An antibody Fv against a bacterial winged helix protein

The target is a bacterial winged helix DNA-binding domain-containing protein. All structures and binding outcomes described here are computed rather than measured.

Target sequence: MVKTRPAFNPIVHPAHRLQICSFLAGVKEGEFRPLREELGVSDSVLSKQLRILEEAGYVALRKAPVAGKGRVRTWITLTRPGKRALESHIAALHRMTRGALPVA

Starting design: VH: EVQLVQSGAEVKKPGESLKISCKGSGYSFTVFIYGWVRQMPGKGLEWMGYIFPPSSDTRYSEKFKVQVTISADKSISTAYLQWSSLKASDTAMYYCARGFIFFLPRLERMVWGQGTLVTVSS VL: DIVMTQTPLSLSVTPGQPASISCRSSQSLLRSNGKNALHWYLQKPGQSPQLLIYEASNRASGVPDRFSGSGSGTDFTLKISRVEAEDVGVYYCMQAFQALFTFGQGTKVEIK

Computed backbone of the complex, before any changes:
């Protein structure tokens, strides 16, 4: 059994991006509006953060039409590199807190 | 779909070893904590301990720390609860749960497995 | 360990009537960010525990509004405004203030 190698990640560390990655780690696929509502931010703030993560290769966005309507929904997934980056970053933060365990 | 699927019911005799499993799917396994909860017949819920797979750090309730081993294999997204020598008093339902990540005050959601009934009798 | 004490341990309720369950912790569960690390779970017969209330007062997704939580610090209350047949089970408070998490003893709710 191999421990995750800790590696601090400045792209993942900022609060909103850490929240986005952590949210996406807990689901198979996230939707834009529920994610925005969970973070309590505007559309533009979330879009900016997602673009930064997408440019880093950590998230993937998929647009799909809503059946019977002209609206398009944006779906977000954490990529394999994004999962690894988040995992190693959390391990680094855990080390920095001298092994203090996460609590709710 | 996010799921924790536990191994099946076990019928054992005192003194036998046992390792039960909890497999996570539909999410990134290693960024959460995984805990085990015991429920003796007719009794309440008790946390036994948990593991943080990124560091392999474990923490046990004082009551359980000599009696069980908690481990994980992140390559197959699985957490384990293990006894080297079962006692009749280990007869209980055992739940695994995916716990909260400390960076998500509003996004944390606990997910529970379906439970594994362990019966230890002569 | 933080000790969680529930009262009552058993409650028999006529359908449609209110129910109230108390939970007391051996130390404050109020975090520096103003949130209480106190959660309520329902375990229906034959099922895994399910979250009802998180952080003392927030209903989990899909939980009917007849369930409400209140309190802060060391004293917390779960209320069911009108008990229905599907509310039968054992209710647990749980602290997540520090490791290891601990449950109250449970309150069994039955219909008369």
């Amino acid at each position: 059994m191999v421990k995750t190698r800790p590696a601090f990640n400045p792209i993942v560390h900022p609060a909103h991006r850490l929240q986005i990655c952590s949210f996406l780690a807990g689901v198979k696929e996230g939707e834009f509006r529920p994610l925005r509502e969970e973070l309590g931010v505007s559309d533009s703030v979330l879009s900016k953060q997602l673009r930064i993560l997408e440019e880093a290769g950590y998230v993937a966005l998929r647009k799909a039409p809503v059946a019977g309507k002209g609206r398009v929904r944006t779906w977000i997934t954490l990529t394999r590199p994004g999962k690894r980056a988040l995992e190693s970053h959390i391990a680094a933060l855990h080390r920095m807190t001298r092994g203090a365990l996460p609590v709710a | 779909e996010v799921q924790l699927v536990q191994s099946g019911a076990e019928v054992k005799k005192p003194g036998e070893s046992l390792k039960i499993s909890c497999k996570g799917s539909g999410y990134s396994f290693t960024v959460f904590i995984y805990g085990w909860v015991r429920q003796m017949p007719g009794k309440g819920l008790e946390w036994m301990g948990y593991i943080f797979p990124p560091s392999s750090d474990t923490r046990y309730s004082e009551k359980f720390k000599v009696q069980v081993t908690i481990s994980a294999d992140k390559s197959i997204s699985t957490a384990y609860l293990q006894w080297s020598s079962l006692k009749a008093s280990d007869t209980a339902m055992y739940y695994c749960a995916r716990g909260f990540i400390f960076f998500l005050p509003r996004l944390e959601r606990m997910v529970w497995g379906q439970g594994t009934l362990v019966t230890v009798s002569s | 360990d933080i000790v969680m004490t529930q009262t009552p341990l058993s409650l028999s309720v006529t359908p449609g009537q209110p129910a109230s369950i108390s939970c007391r912790s051996s130390q404050s569960l109020l975090r520096s960010n103003g949130k209480n690390a106190l959660h309520w779970y329902l375990q229906k017969p034959g099922q895994s525990p399910q979250l009802l209330i998180y952080e003392a007062s927030n209903r989990a997704s899909g939980v009917p509004d007849r369930f409400s939580g209140s309190g802060s610090g060391t004293d917390f209350t779960l209320k069911i405004s009108r008990v229905e047949a599907e509310d039968v089970g054992v209710y647990y408070c749980m602290q997540a203030f520090q490791a290891l998490f601990t449950f109250g003893q449970g309150t069994k709710v039955e219909i008369k």

Heavy and light chain residues carry the prefixes H: and L:, and unprefixed residues belong to the target. Numbering runs sequentially along each chain.

The starting design sits on the target through its heavy chain. In CDR-H1, H:Gly26 and H:Ser28 form backbone hydrogen bonds with Lys28 and Ala25, H:Phe32 covers Ala25 and Gly26, and H:Thr30 hydrogen-bonds to Glu87. CDR-H2 lays H:Phe52 against the helical residues Ile90 and His94. From CDR-H3, H:Phe103 meets Leu18, Ile90 and Leu93, while H:Arg109 forms a salt bridge with Glu38.

1. The first candidate combines H:R98Y with H:R109K and is predicted to bind worse than the start, which remains the running best. H:Arg98 ordinarily hydrogen-bonds to the Gly26 backbone, and H:Arg109 pairs with Glu38. The candidate has no reliable pose, so the loss cannot be traced to either contact.

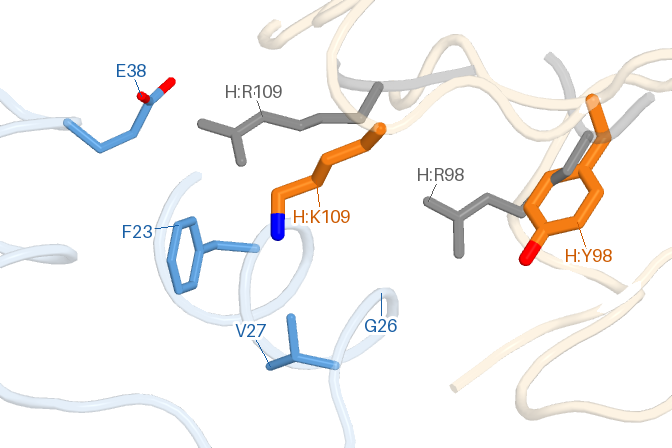
H:R98Y and H:R109K with Phe23, Gly26, Val27 and Glu38, showing old side chains in gray, new ones in orange and target residues in blue. Throughout, dashed lines are the polar contacts of just the one model drawn; the text counts only contacts that most of the models share.

2. With H:F102Y, the modelled interaction gets stronger. The CDR-H3 phenylalanine only grazes the target, whereas tyrosine packs against Ile90, Leu93, His94 and Pro102 and hydrogen-bonds to His94, Thr97 and the Ala100 backbone. The added hydroxyl probably anchors the ring where nonpolar surface meets polar partners. This candidate becomes the running best.

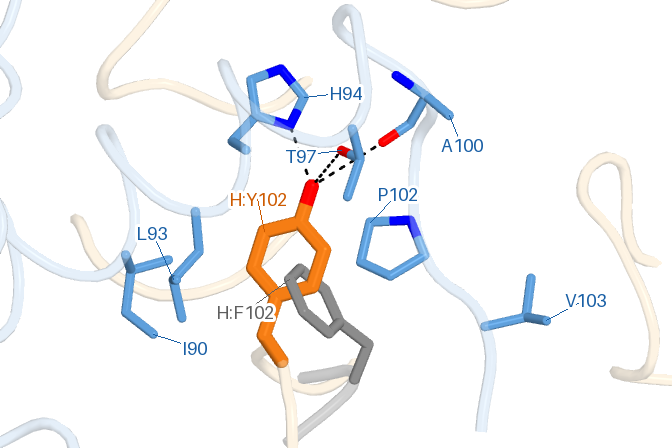
H:F102Y among Ile90, Leu93, His94, Thr97, Ala100 and Pro102.

3. H:S55E leaves predicted binding about the same and is not kept. In the running best, this CDR-H2 serine only brushes Lys3 and His94. Glutamate rests on Ala91 and His94 and forms a salt bridge with Arg95, but H:Tyr102 loses its hydrogen bond to His94, which may cancel the gain.

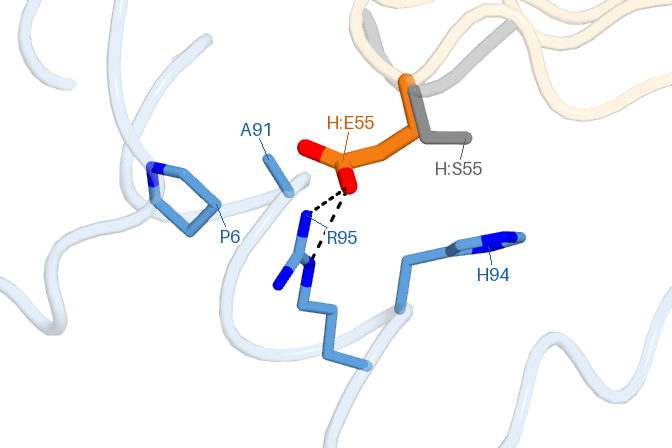
H:S55E beside Ala91, His94 and Arg95.

4. Pairing H:S55E with H:D57E also makes no appreciable difference to predicted binding. The Arg95 salt bridge reappears, and H:Glu57 preserves the aspartate's hydrogen bond to His94. CDR-H3 gains packing on Ile90 and Leu101, while H:Tyr102 loses its bond to Thr97. Contacts seem merely to be traded, and the running best stands.

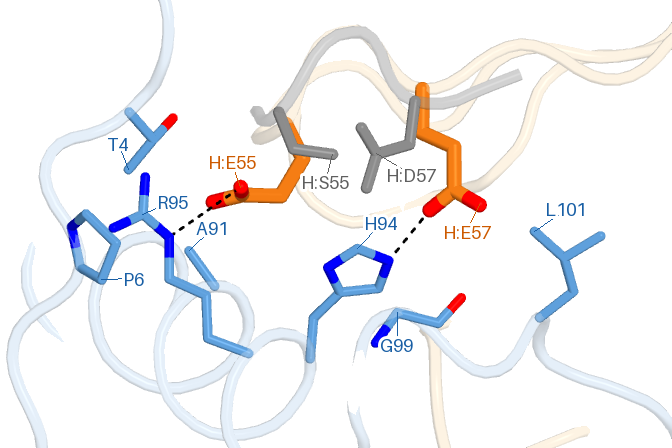
H:S55E and H:D57E with Ala91, His94, Arg95 and Leu101.

5. H:Y102S and H:P105Y, both in CDR-H3, are together predicted to weaken binding and are dropped. Serine is too short to reproduce the tyrosine's packing and hydrogen bonds around His94, a plausible cause. However, H:Pro105, which scarcely reaches Ala104, may help shape the loop, and no dependable pose emerges to distinguish these explanations.

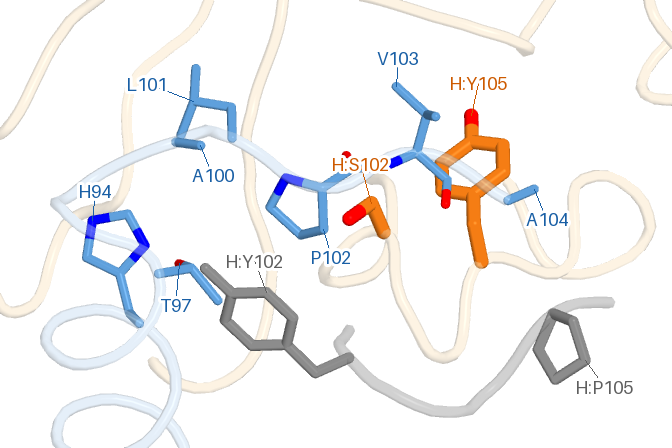
H:Y102S and H:P105Y laid onto the earlier pose, near His94, Thr97, Pro102 and Ala104.

6. A candidate carrying H:T30Y and H:I101H is predicted to bind far worse and is set aside. It replaces the threonine bonded to Glu87 with a bulky ring and makes H:Ile101, which lacks a steady target contact in the running best, more polar. Its placement is uncertain, and either mutation could be responsible.

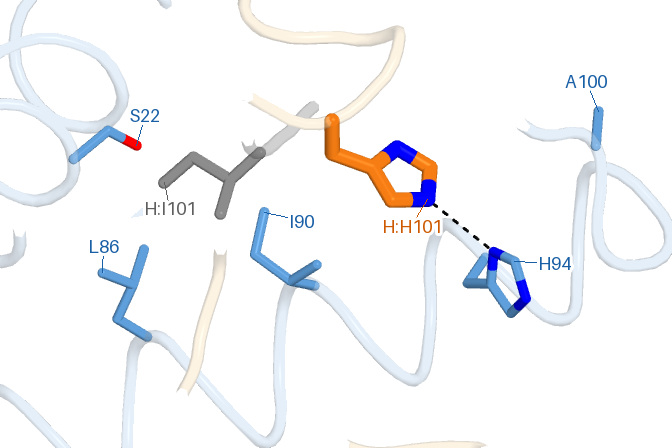
H:I101H with Ser22, Leu86, Ile90 and His94.

7. Under H:F32V, the modelled interaction gets much weaker, so phenylalanine stays. Its ring lies over Ala25 and Gly26, small residues that let a flat side chain approach the helix backbone. Valine probably cannot cover that surface, although the candidate yields no trustworthy pose to confirm this.

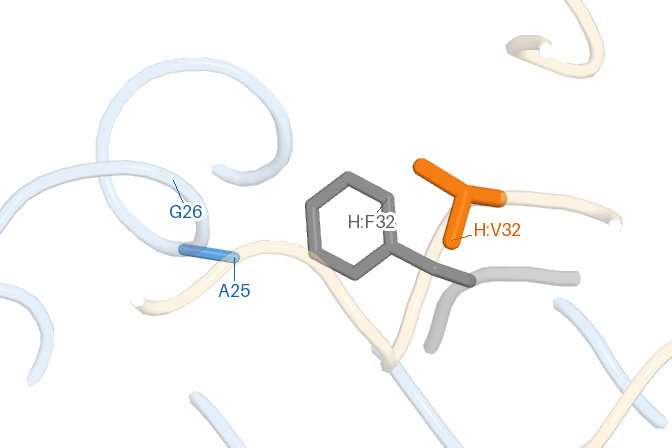
H:F32V opposite Ala25 and Gly26.

8. Combining H:F32I with H:R98Y is predicted to weaken binding greatly, and neither is kept. Both the ring over Ala25 and Gly26 and the arginine bonded to the Gly26 backbone are removed. The pose is unresolved, but the result fits the idea that hydrophobicity alone cannot replace H:Phe32.

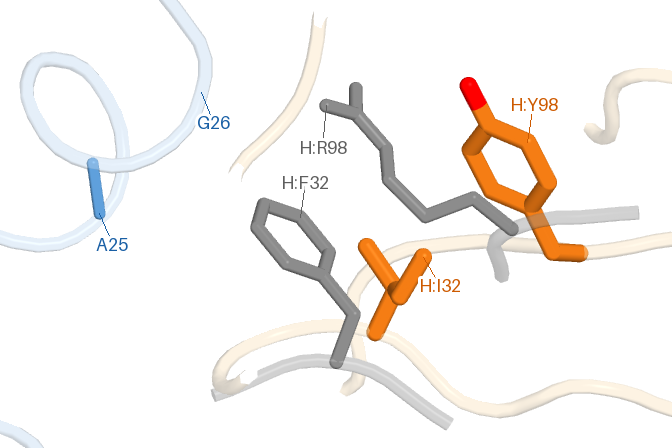
H:F32I and H:R98Y beside Ala25 and Gly26.

9. The candidate with H:S28L and H:R109N is predicted to bind better, and both mutations enter the running best. Leucine keeps the serine's backbone bond to Ala25 and its packing on Ala25 and Lys83, presumably burying more nonpolar surface. Asparagine gives up the Glu38 salt bridge. Elsewhere, H:Val31 gains Ile90 and H:Ile33 gains Leu101, while H:Pro54 loses its backbone bond to Thr4. Neither mutation can be credited alone.

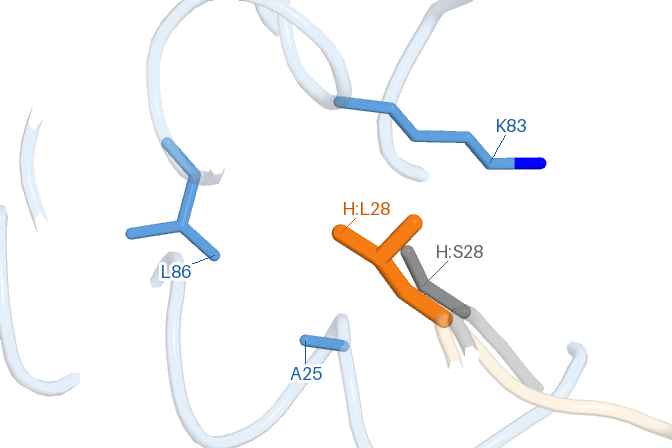
H:S28L with Ala25, Lys83 and Leu86.

10. H:F32P with H:F103Y makes the modelled interaction far weaker, leaving the running best unchanged. Proline removes the ring over Ala25 and Gly26 and constrains the backbone, while tyrosine adds a hydroxyl to a ring that meets nonpolar Leu18. No clear pose forms, though the earlier H:Phe32 replacements suggest that losing this residue could suffice.

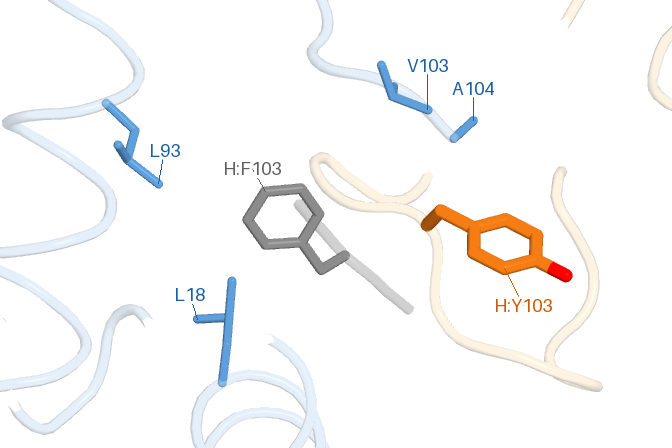
H:F103Y near Leu18, Leu93, Val103 and Ala104.

11. H:V31I is predicted to weaken binding and is not retained. Isoleucine keeps the valine's contacts with Leu86, Glu87 and Ile90 and adds Ala25. Yet H:Ile33 loses Leu101, H:Lys74 loses Lys3 and H:Tyr102 loses Leu93, suggesting that extra bulk in CDR-H1 disturbs the wider fit.

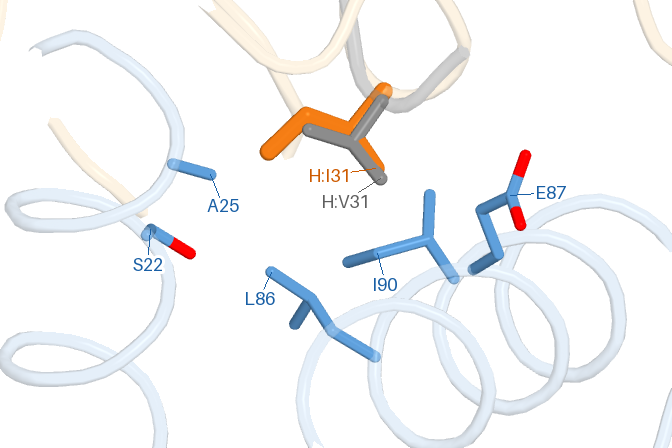
H:V31I among Ala25, Leu86, Glu87 and Ile90.

12. With H:Y50N and H:R98S, the candidate is predicted to bind much worse and is discarded. H:Tyr50 in CDR-H2 normally leans on Leu101, and H:Arg98 bonds to the Gly26 backbone. The shorter replacements probably reach neither partner, but the pose is uncertain and their effects cannot be separated.

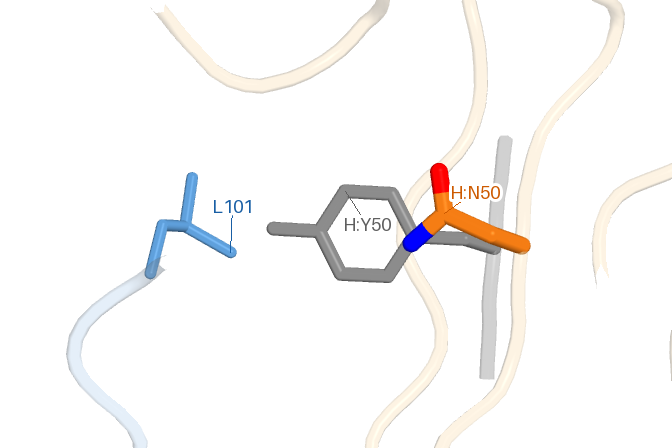
H:Y50N beside Leu101.

13. The modelled interaction gets far weaker with H:G26E, so glycine is retained. Its backbone bond to Lys28 disappears, and glutamate rests on the target's Gly26 instead. The pose shifts, with H:Tyr27 bonding to the Ala25 backbone and H:Thr30 losing its packing on Glu87. Glycine may permit a backbone shape that glutamate disfavors.

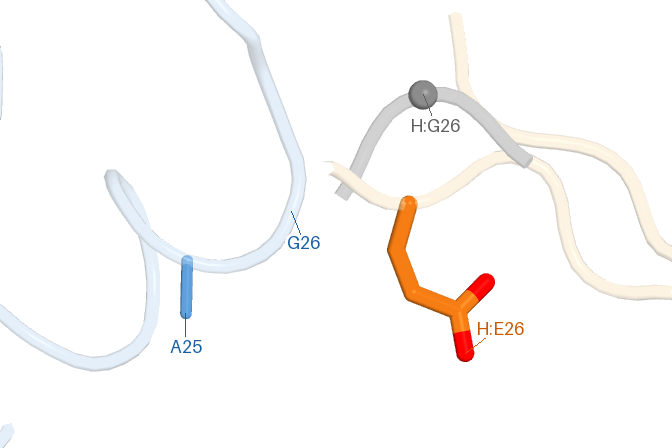
H:G26E near Ala25 and Gly26, with the old binder laid onto the new pose.

14. H:T30I is predicted to weaken binding sharply and is rejected. Threonine both touches Glu87 and hydrogen-bonds to it, whereas isoleucine offers no side-chain donor. Although no reliable pose is available, a hydroxyl on a short side chain seems important, consistent with the earlier candidate bearing tyrosine here.

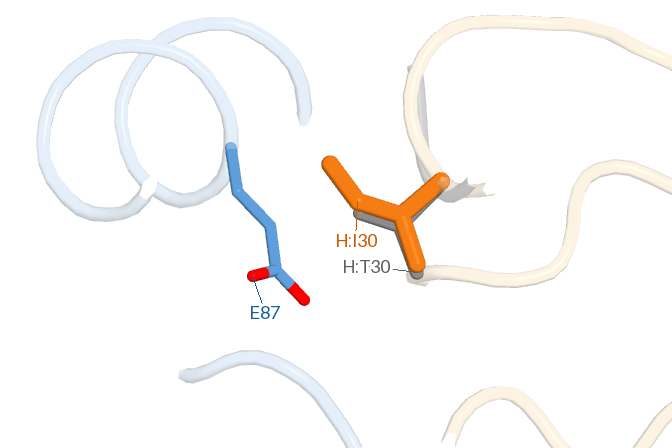
H:T30I next to Glu87.

15. H:R106N together with L:F97Y leaves the modelled interaction essentially unchanged, and neither is adopted. In the running best, H:Arg106 forms a salt bridge with Glu38, which asparagine hardly reaches. In CDR-L3, either ring only skims Val103, while H:Ile33 gains Pro102. The salt bridge appears dispensable, perhaps because water competes for its charges.

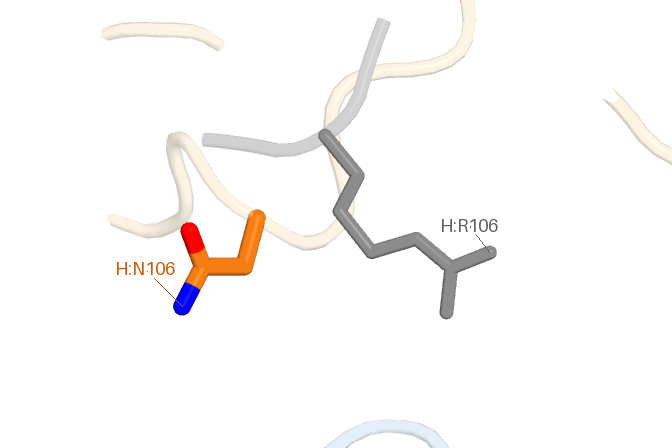
H:R106N with the old binder laid onto the new pose and no target residue close enough to draw.

16. H:P54I and H:G99Y are jointly predicted to strengthen binding and pass into the running best. Where the CDR-H2 proline only grazes Lys3 and Thr4, isoleucine lies along the helix against Glu87, Ile90 and Ala91. H:Leu28 also gains Glu87, while H:Lys74 loses its packing on Lys3. Better helix coverage is a likely explanation, but H:Tyr99, which like the glycine makes no steady target contact, could contribute indirectly.

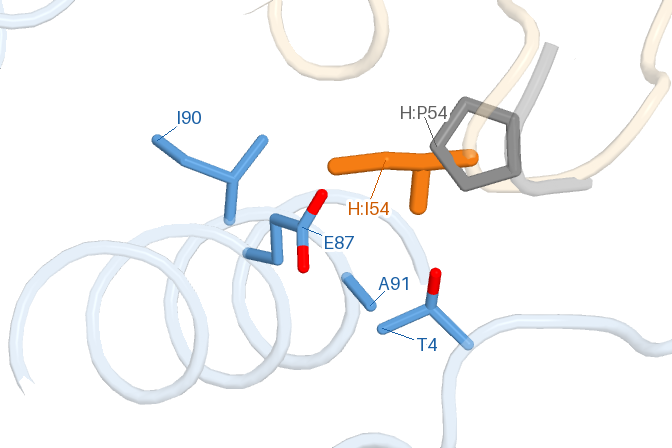
H:P54I with Thr4, Glu87, Ile90 and Ala91.

17. The H:L28I candidate is predicted to bind far worse, and leucine stays. Isoleucine preserves the Ala25 backbone bond and the packing on Ala25 and Lys83, but neither it nor H:Thr30 packs against Glu87. L:Arg31 loses Ala104, while H:Asp57 and H:Phe103 gain packing on His94 and Gln19, respectively. Branching nearer the backbone may fit poorly, though the contacts only partly explain so large a loss.

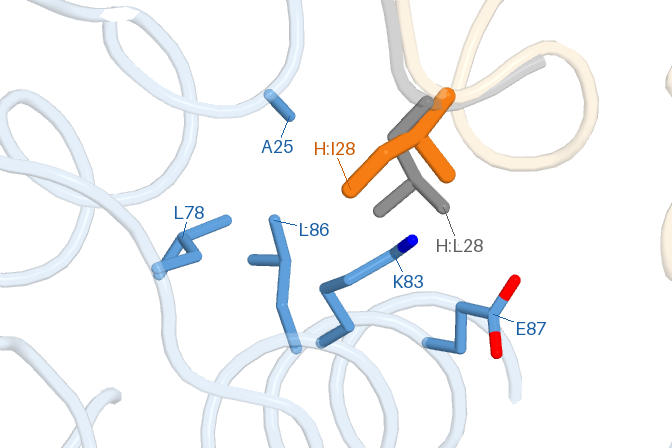
H:L28I among Ala25, Leu78, Lys83, Leu86 and Glu87.

The overall best design is candidate 16, carrying H:S28L, H:P54I, H:G99Y, H:F102Y and H:R109N. It is predicted to bind far better than the start, and its interface is modelled with confidence.

Final design: VH: EVQLVQSGAEVKKPGESLKISCKGSGYLFTVFIYGWVRQMPGKGLEWMGYIFPISSDTRYSEKFKVQVTISADKSISTAYLQWSSLKASDTAMYYCARYFIYFLPRLENMVWGQGTLVTVSS VL: DIVMTQTPLSLSVTPGQPASISCRSSQSLLRSNGKNALHWYLQKPGQSPQLLIYEASNRASGVPDRFSGSGSGTDFTLKISRVEAEDVGVYYCMQAFQALFTFGQGTKVEIK

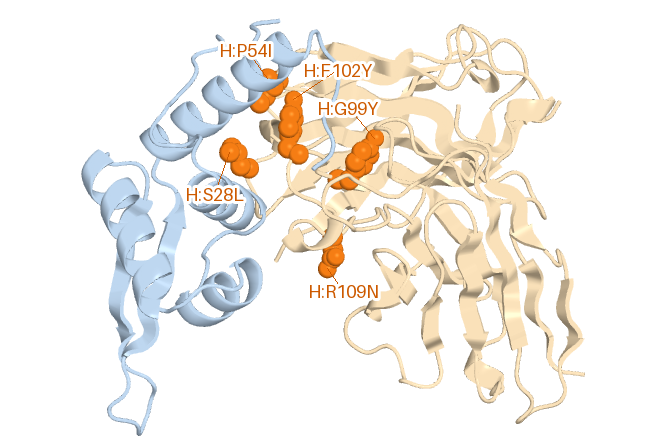
The final complex, with the target pale blue, the binder pale orange and side chains that differ from the start as orange spheres.

Around Ala25 to Lys28, the predictions favor backbone pairing through H:Gly26 and H:Leu28, with an aromatic ring at H:Phe32. H:Arg98 also seems worth keeping, although it is only ever replaced alongside other mutations. Along the helix from Lys83 to His94, they favor a short hydrogen-bond donor at H:Thr30, a compact H:Val31 and a hydroxyl-bearing ring at H:Tyr102. Nonpolar packing from H:Leu28 and H:Ile54 appears to suit this helix, though each arrives with a second mutation. H:Phe52, H:Phe103 and H:Tyr50 cover further hydrophobic surface at Ile90, Leu18 and Leu101.

Salt bridges to Glu38 or Arg95 show no clear predicted benefit. The changes to avoid lie mostly in CDR-H1: replacing H:Gly26, removing the H:Phe32 ring or the H:Thr30 hydroxyl, and even the seemingly conservative step to isoleucine at H:Leu28 or H:Val31.